# Fitting a minibinder to a Chlamydiota nuclease

A phenylalanine juts from a helix of our target, the putative pre-16S rRNA nuclease from Chlamydiota, and the second and third helices of a 76-residue minibinder gather around its ring. The structures and binding effects described here may be plausible, but all are computed and none has been measured.

Target sequence: MGRLLGIDFGLTRIGVAISDERKIIATALGSIKAKDKPLVALENLLAKHSSIEAIIVGLPLLLNGKEGDMALRARMFATVLESHFQVPVIFWDERLSSAQVERFLTECGVNRKKRAQISDEQAAALILQDYLNCHSKKN

Starting binder: SEIKELVKKLKEIKKEMEDLIYKLYDEGRLDPYYRVVLQIVKFLIKELEELGNESFIDLAKSAIKVSKRIIKEMKQ

Computed backbone of the complex, before any changes:
């Protein structure tokens, strides 16, 4: 049917990723400003992709697994997305998405601080890819 | 230039990995790790080519070496 959209909500910038039509590979599309007409910016990023079937929004849980202020804000933005695109929104725990990036970057000899920076820049794609890995139809 | 040569190599790796990922997925043999490696290769191409971010040159060199080894594993 359509592609899956991945969202990493932040107060300043929102990370955006999209799947292929077969829902196998997630690709980062970039980030948009959270404040200045985010839906317009999102539509521009999506202009050359077909339809969106569902939206995966990372849910930034506290270390104890409970929701804090950022999770609430992510849920509020998800409501805006659902109303605009008229597709389901699925929340996904983003605490676990970076382990495989860490493995690769460690093998490349990258220090811990730099690894964390790169994982942050890839967060939307990592969230979406983790969802795809867990929901593969061939699992 | 050094950046242009690194980007060329990364793009060759990207294409080969994409082809292998779809093949391994169809065969039921795709390790999720390979998809993550592809994401980092794509990130490096963007940082070097579109943003001219020279701070990633050393990582790109290492990533090319590691990714070529991973491609060998994917072909088993």
């Amino acid at each position: 049917m359509g592609r899956l959209l991945g969202i990493d909500f932040g107060l300043t910038r929102i990370g955006v990723a999209i799947s292929d039509e077969r829902k196998i590979i997630a690709t980062a599309l970039g980030s948009i400003k959270a404040k200045d007409k985010p839906l317009v910016a999102l539509e521009n990023l999506l202009a050359k992709h077909s339809s969106i079937e569902a939206i995966i929004v990372g849910l930034p849980l506290l270390l104890n697994g409970k929701e804090g202020d950022m999770a609430l804000r992510a849920r509020m933005f998800a409501t805006v997305l659902e109303s605009h695109f008229q597709v389901p929104v699925i929340f996904w725990d983003e605490r676990l998405s970076s382990a495989q990036v860490e493995r690769f970057l460690t093998e490349c000899g990258v220090n811990r601080k730099k690894r964390a920076q790169i994982s942050d820049e890839q967060a939307a794609a990592l969230i979406l890819q983790d969802y795809l890995n867990c929901h593969s139809k061939k699992n | 230039s050094e950046i242009k040569e690194l980007v060329k190599k990364l793009k060759e790796i990207k294409k080969e990995m994409e082809d292998l990922i779809y093949k391994l997925y169809d065969e039921g043999r795709l390790d999720p790790y390979y998809r993550v490696v592809l994401q980092i290769v794509k990130f490096l191409i963007k940082e070097l080519e579109e943003l001219g971010n020279e701070s990633f040159i050393d990582l790109a060199k290492s990533a090319i070496k590691v990714s070529k080894r991973i491609i060998k594993e994917m072909k088993q």

That ring is the target's Phe104. The binder's second helix also lies along the target helix bearing Gln122, Leu126 and Gln129, while its first helix meets a target loop containing Ile24 and Ile25. Mutations are always in the binder, and each mutant is built on the best design so far and compared with it.

1. Y22N/D26Y/V36I changes the binder's Tyr22, which hydrogen-bonds to the target's Asp20 and covers Ile24 and Ile25; Asp26, salt-bridged to target Arg22; and Val36, against target Gln100 and Val101. The combination seems unfavorable to predicted binding and is dropped. Asn22 only grazes the loop, and Tyr26 trades the salt bridge for a hydrogen bond. Those losses may outweigh Ile36's added reach to target Leu126 and Gln129.

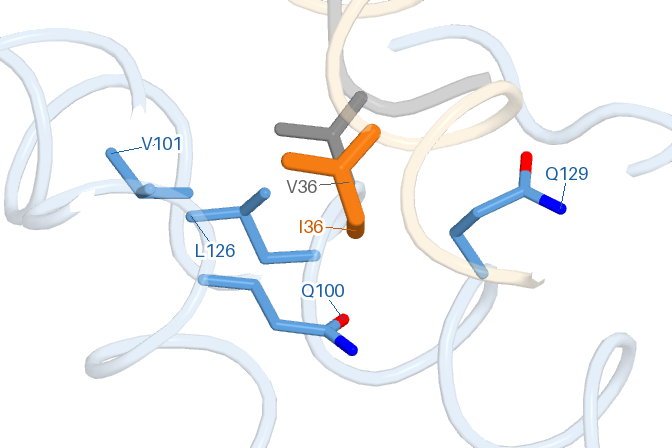
V36I beside target Gln100, Val101, Leu126 and Gln129, with the old side chain gray, the new one orange and target residues blue. In every panel, a dashed line is a polar contact in that particular model; the description keeps to bonds found in a majority of the models.

2. V36I/Q39E/F56L again alters Val36, along with Gln39, which hydrogen-bonds to the target's Gln129 and Ala125 backbone, and Phe56, which rests on target Lys114 and Ile118. The bottom line is poorer predicted binding. Ile36 reaches target Leu126, but Glu39 loses the hydrogen bonds and Leu56 nearly leaves the surface. Either loss could be responsible.

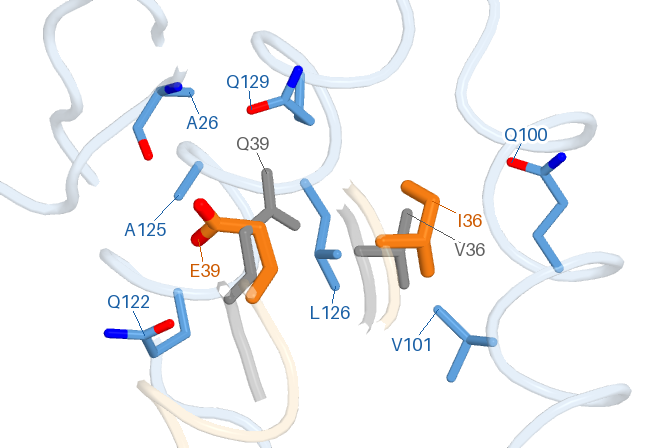
Q39E and V36I among target Val101, Ala125, Leu126 and Gln129.

3. L38F/I40F/S62N enlarges Leu38, on the target's Ile25; Ile40, on its Val101 and Phe104; and Ser62, hydrogen-bonded to its Cys108 backbone. The model expects binding to rise, and all three mutations carry forward. Phe38 and Asn62 keep their predecessors' partners, while Phe40 also reaches target Leu105 and Leu126. Fuller coverage of this hydrophobic patch is a plausible reason, though no mutation is isolated here.

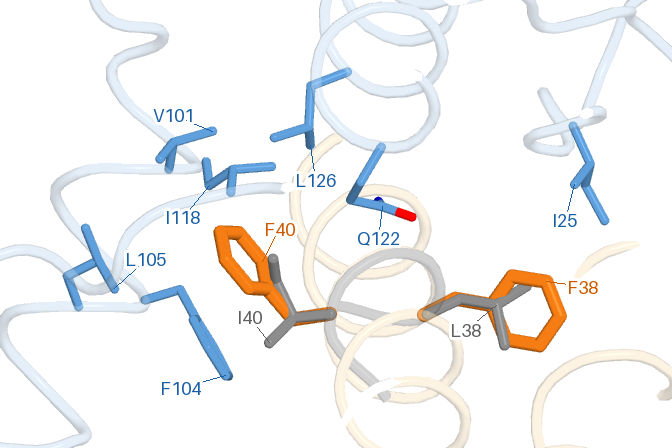
I40F and L38F with target Ile25, Val101, Phe104, Leu105 and Leu126.

4. R35L replaces an arginine that lies along the target's Gln129 and hydrogen-bonds to its Asn133, Ser136 and Ile24 backbone. With leucine, the binder's predicted hold tightens, and the mutation is kept. Leu35 retains only the Gln129 contact, so the contacts do not explain the gain. Perhaps, in this setting, arginine's bonds fail to repay the cost of shedding water.

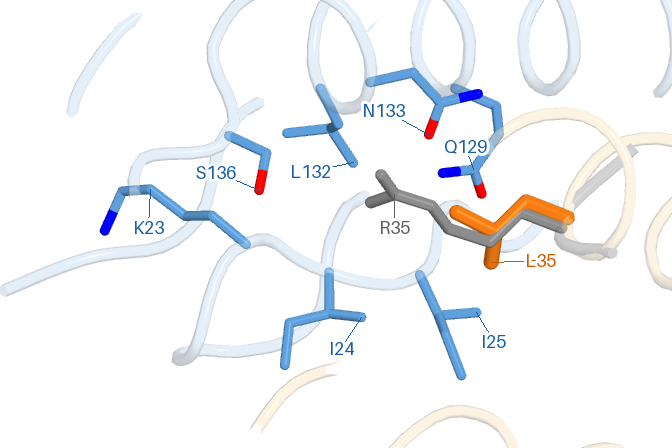
R35L near target Ile24, Gln129, Asn133 and Ser136.

5. V37K puts lysine where valine touches the target's Phe104. Relative to the best design so far, the modelled interaction is much weaker. Lys37 merely brushes target Glu107, and the binder's Phe40 shifts off Val101 toward Cys108 and Val110 on the target. A charged side chain probably disturbs the nonpolar packing around the ring.

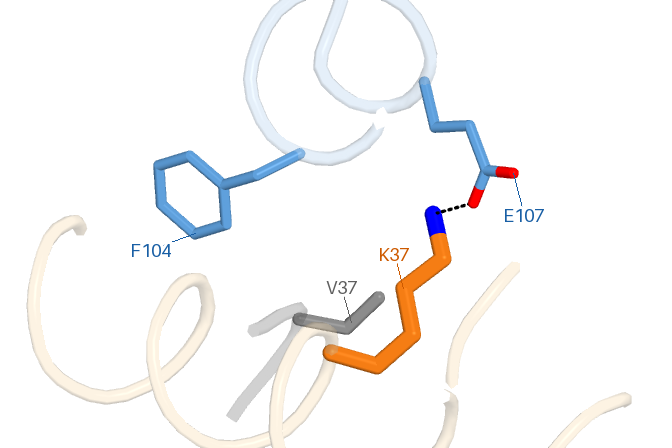
V37K beside target Phe104 and Glu107.

6. Y33W/V37K replaces that same valine together with Tyr33, which spans the target's Gln100, Arg103 and Phe104 and hydrogen-bonds to Glu107 and the Phe104 backbone. Under this pair, predicted affinity moves sharply downward. Trp33 lacks those hydrogen bonds. Lys37 now touches Phe104 and forms a salt bridge with Glu107, but that apparently cannot make up for what is lost.

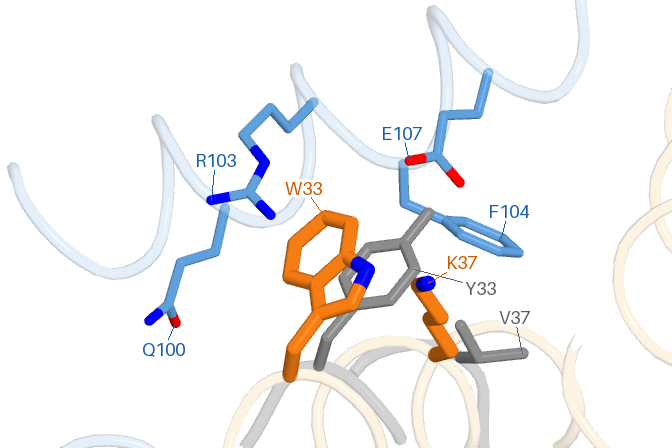
Y33W and V37K with target Gln100, Arg103, Phe104 and Glu107.

7. L35R/F43Y restores arginine where leucine touches the target's Gln129, and adds a hydroxyl to Phe43, which sits on target Ile118 and Gln122. In the model, the pair appears unfavorable to binding. Arg35 recovers its hydrogen bonds and Tyr43 keeps the same neighbors, but the binder's Glu47 now lies near target Glu121. Repulsion may contribute, as may reversing the earlier gain from leucine.

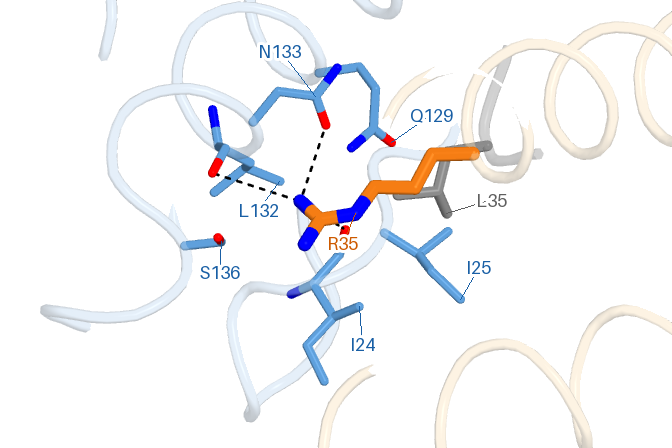
L35R near target Ile24, Gln129, Leu132, Asn133 and Ser136.

8. E18P/L35I/F40Q changes Glu18, which skims the target's Ile25; Leu35, on its Gln129; and Phe40, on its Val101, Phe104, Leu105 and Leu126. The upshot is poorer computed binding. Ile35 picks up Ile25, but Gln40 loses the target leucines and Pro18 has no lasting contact. A polar amide on an oily patch and a proline within a helix are both likely liabilities.

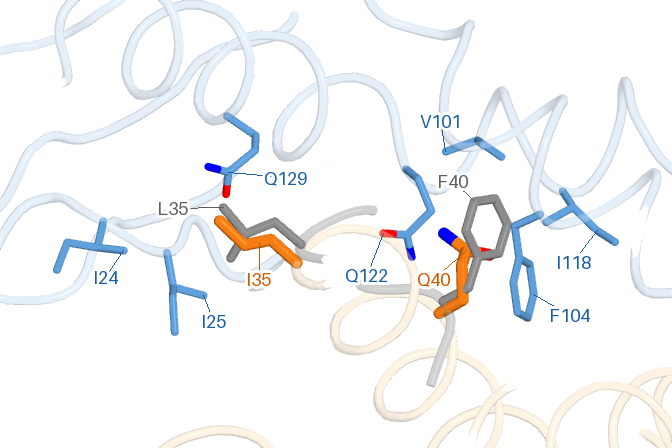
F40Q and L35I with target Ile25, Val101, Phe104 and Gln129.

9. N62L swaps an asparagine that touches the target's Cys108 and hydrogen-bonds to its backbone for a similarly sized leucine. The model expects binding to fall. Leu62 still touches Cys108 but cannot make the hydrogen bond. With no other contact changing, that bond looks useful.

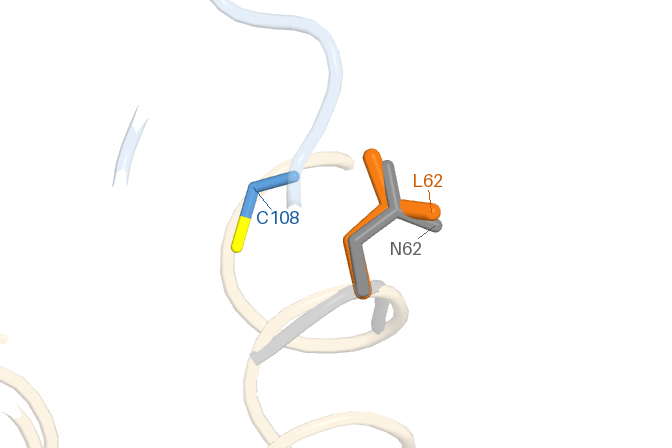
N62L beside target Cys108.

10. F40I/K42R returns Phe40, on the target's hydrophobic patch, to isoleucine and changes Lys42, hydrogen-bonded to the target's Ala26 backbone. The binder's predicted hold loosens greatly. Arg42 keeps that bond and adds another to target Thr27, whereas Ile40 touches only Phe104. The uncovered patch is the likelier cause, although arginine's share cannot be separated out.

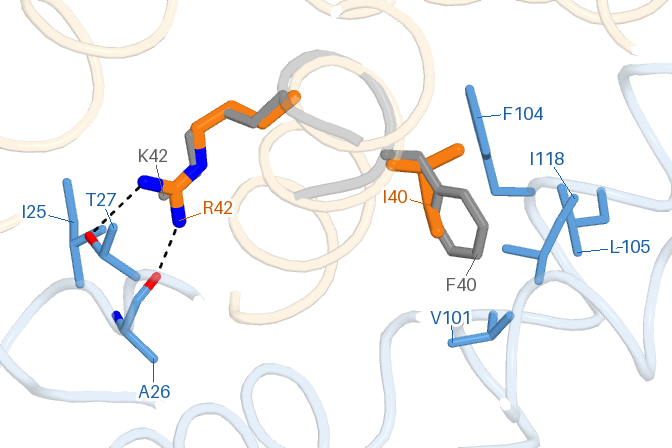
F40I and K42R with target Ala26, Thr27, Val101, Phe104 and Leu105.

11. P32R/F43L alters Pro32, against the target's Asn133, and Phe43, against its Ile118 and Gln122. Compared with the best design so far, the computed interaction is weaker. Both new residues keep the old partners, so their contacts explain little, though the binder's Phe40 does slip away from target Leu126.

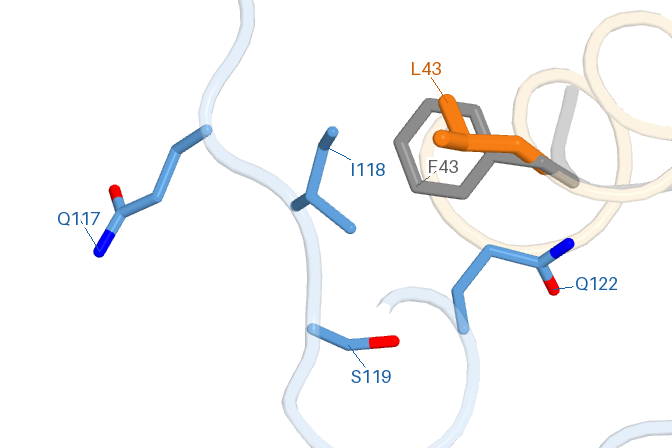
F43L near target Ile118 and Gln122.

12. Y25T/L35F/L59E changes Tyr25, on the target's Ile24 and Lys138; Leu35, on its Gln129; and Leu59, on its Cys108. The net result is far poorer predicted binding. Thr25 keeps only Ile24, Phe35 adds target Asn133, and Glu59 leaves Cys108 for target Val110 and a salt bridge with Lys114. Lost nonpolar surface at positions 25 and 59 may outweigh those additions.

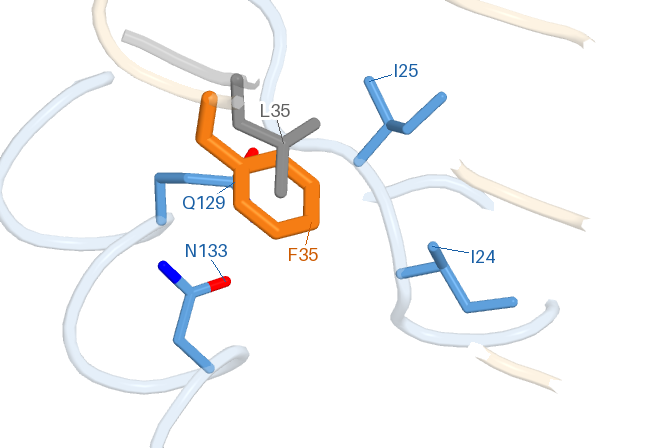
L35F with target Ile24, Ile25, Gln129 and Asn133.

13. L35R/Q39V changes Leu35, on the target's Gln129, and Gln39, which now touches target Leu126 and hydrogen-bonds to Ala26, Gln122 and Gln129. The pair seems favorable to predicted binding, and both mutations carry forward. Arg35 again bonds to the target's Asn133, Ser136 and Ile24 backbone, while Val39 simply rests on Gln129. Arginine fared worse than leucine alongside Gln39, so its value may depend on this neighbor one helical turn away, or valine may supply the gain itself.

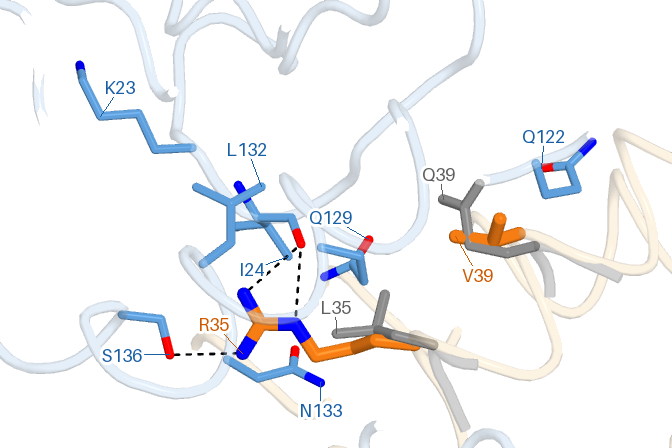
L35R and Q39V with target Ile24, Gln122, Gln129, Asn133 and Ser136.

14. Y33W/F43Y/G52Q alters Tyr33, which lies over the target's Phe104 and bonds to Glu107; Phe43, now on target Glu121 and Gln122; and Gly52, a loop residue with no steady target contact. On balance, predicted binding is about the same, and the mutations are not kept. Trp33 bonds to the target's Gln100 backbone instead, Tyr43 bonds to Glu121, and Gln52 stays uninvolved. Gains and losses may cancel.

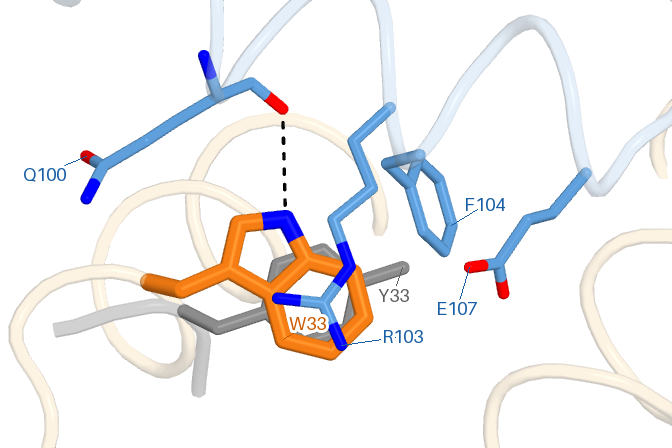
Y33W among target Gln100, Arg103, Phe104 and Glu107.

15. V39S puts a small polar side chain where valine rests on the target's Gln129. The model expects binding to fall steeply. Ser39 hydrogen-bonds to target Gln122 but leaves Gln129, and the binder's Arg35 loses its bond to the Ile24 backbone. Valine's fit against Gln129 may therefore also help keep the arginine in place.

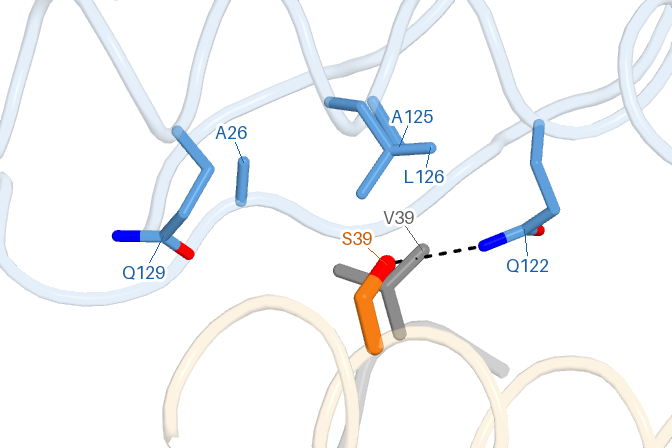
V39S near target Gln122, Ala125, Leu126 and Gln129.

16. Y33W alone replaces the tyrosine that spans the target's Gln100, Arg103 and Phe104 and bonds to Glu107. With tryptophan, the modelled hold loosens. The larger ring covers the same residues but makes no hydrogen bond to Glu107, suggesting that tyrosine's hydroxyl is worth more here than extra aromatic surface.

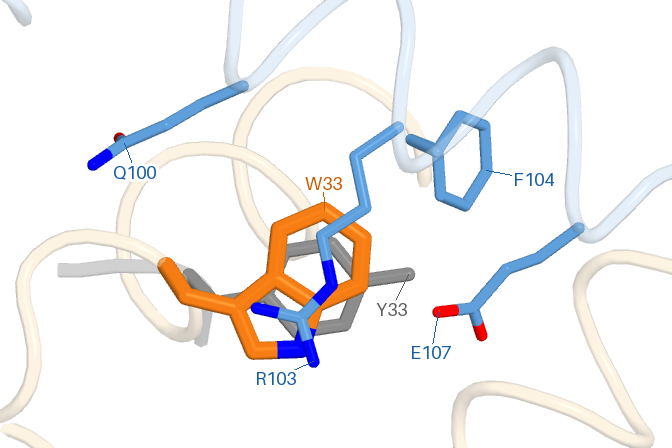
Y33W beside target Gln100, Arg103, Phe104 and Glu107.

17. V36M/V39Y enlarges Val36, on the target's Gln100 and Val101, and Val39, on its Gln129. Against the best design so far, the predicted interaction is weaker. Met36 extends to target Leu126 and Gln129, and Tyr39 bonds to Gln122 while touching Ala125 and Leu126. Binder residues Tyr22, Arg35 and Phe43 all lose some contact, however, so the added bulk may shift how the binder sits.

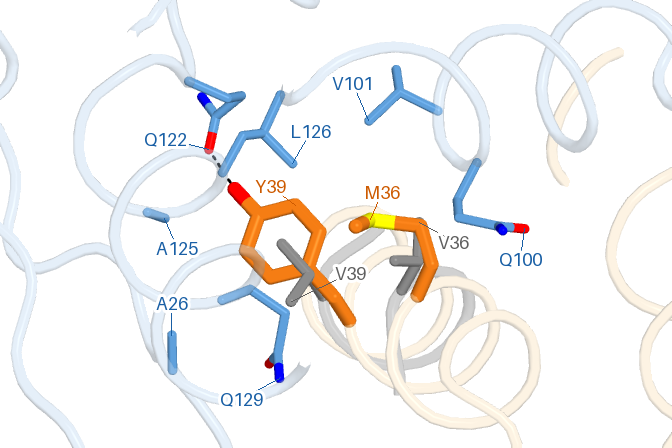
V36M and V39Y with target Val101, Gln122, Ala125, Leu126 and Gln129.

18. Y33W/V37K, now alongside Arg35 and Val39, replaces the tyrosine bonded to the target's Glu107 and the valine on its Phe104. Computed affinity moves far downward. Lys37 forms a salt bridge with Glu107, but Trp33 makes no hydrogen bond, and the binder's Phe40 loses target Val101, Ile118 and Leu126. As before, lysine probably unsettles the hydrophobic cluster.

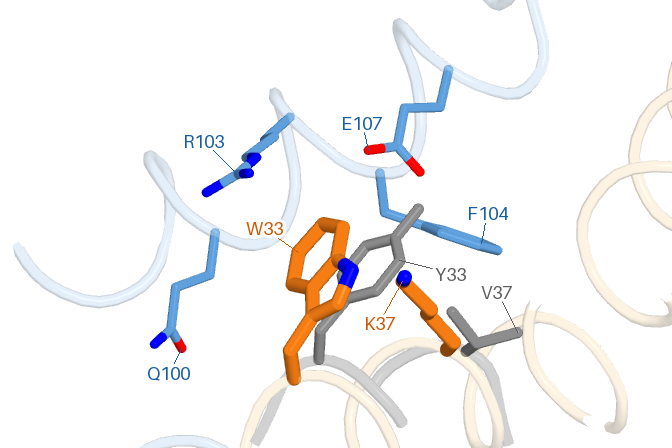
Y33W and V37K around target Gln100, Arg103, Phe104 and Glu107.

19. M17I/F43Y/S55D changes Met17, which has no lasting target contact; Phe43, on the target's Glu121 and Gln122; and Ser55, which grazes its Lys114. The set appears unfavorable to predicted binding. Tyr43 bonds to Glu121 and reaches target Ile118, while neither Ile17 nor Asp55 engages the target. The binder's Tyr22 loses packing against the target loop, but the cause is unclear.

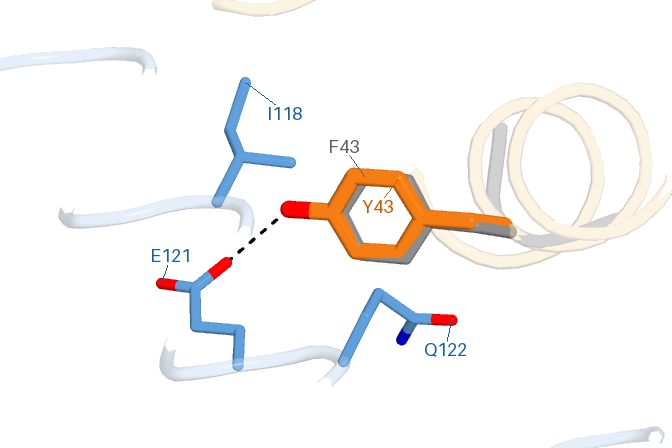
F43Y beside target Ile118, Glu121 and Gln122.

The best design overall is mutant 13, which differs from the start by L38F/Q39V/I40F/S62N, with position 35 back at arginine. It is predicted to bind far better than the starting binder, and its interface is modelled with confidence.

Final binder: SEIKELVKKLKEIKKEMEDLIYKLYDEGRLDPYYRVVFVFVKFLIKELEELGNESFIDLAKNAIKVSKRIIKEMKQ

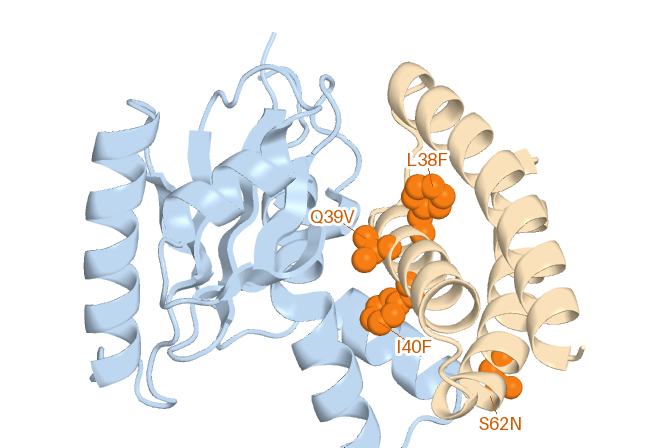
The whole final complex, with the target pale blue, the binder pale orange and side chains that differ from the start as orange spheres.

What does this target want? The predictions favor a nonpolar center on the binder's second helix: valine at 37 against the target's Phe104, and phenylalanine at 40 spreading across Val101, Phe104, Leu105, Ile118 and Leu126. Nearby, they favor compact valines at 36 and 39. Position 35 depends on context, with leucine preferred beside Gln39 and arginine serving well beside Val39.

Around that center, the predictions favor particular hydrogen bonds, from Tyr33 to the target's Glu107 and from Asn62 to its Cys108 backbone. The best design also keeps Tyr22, Tyr25, Asp26 and Phe38 on the target loop, Phe43 on Gln122 and Leu59 on Cys108, though these positions were only changed in combination.

The clearest things to avoid are lysine at 37, even when it finds a salt bridge, and serine at 39. Mutants with a smaller or polar residue at 40, or extra bulk at both 36 and 39, also fare worse. In these predictions, a new polar contact seldom pays for disturbed hydrophobic packing.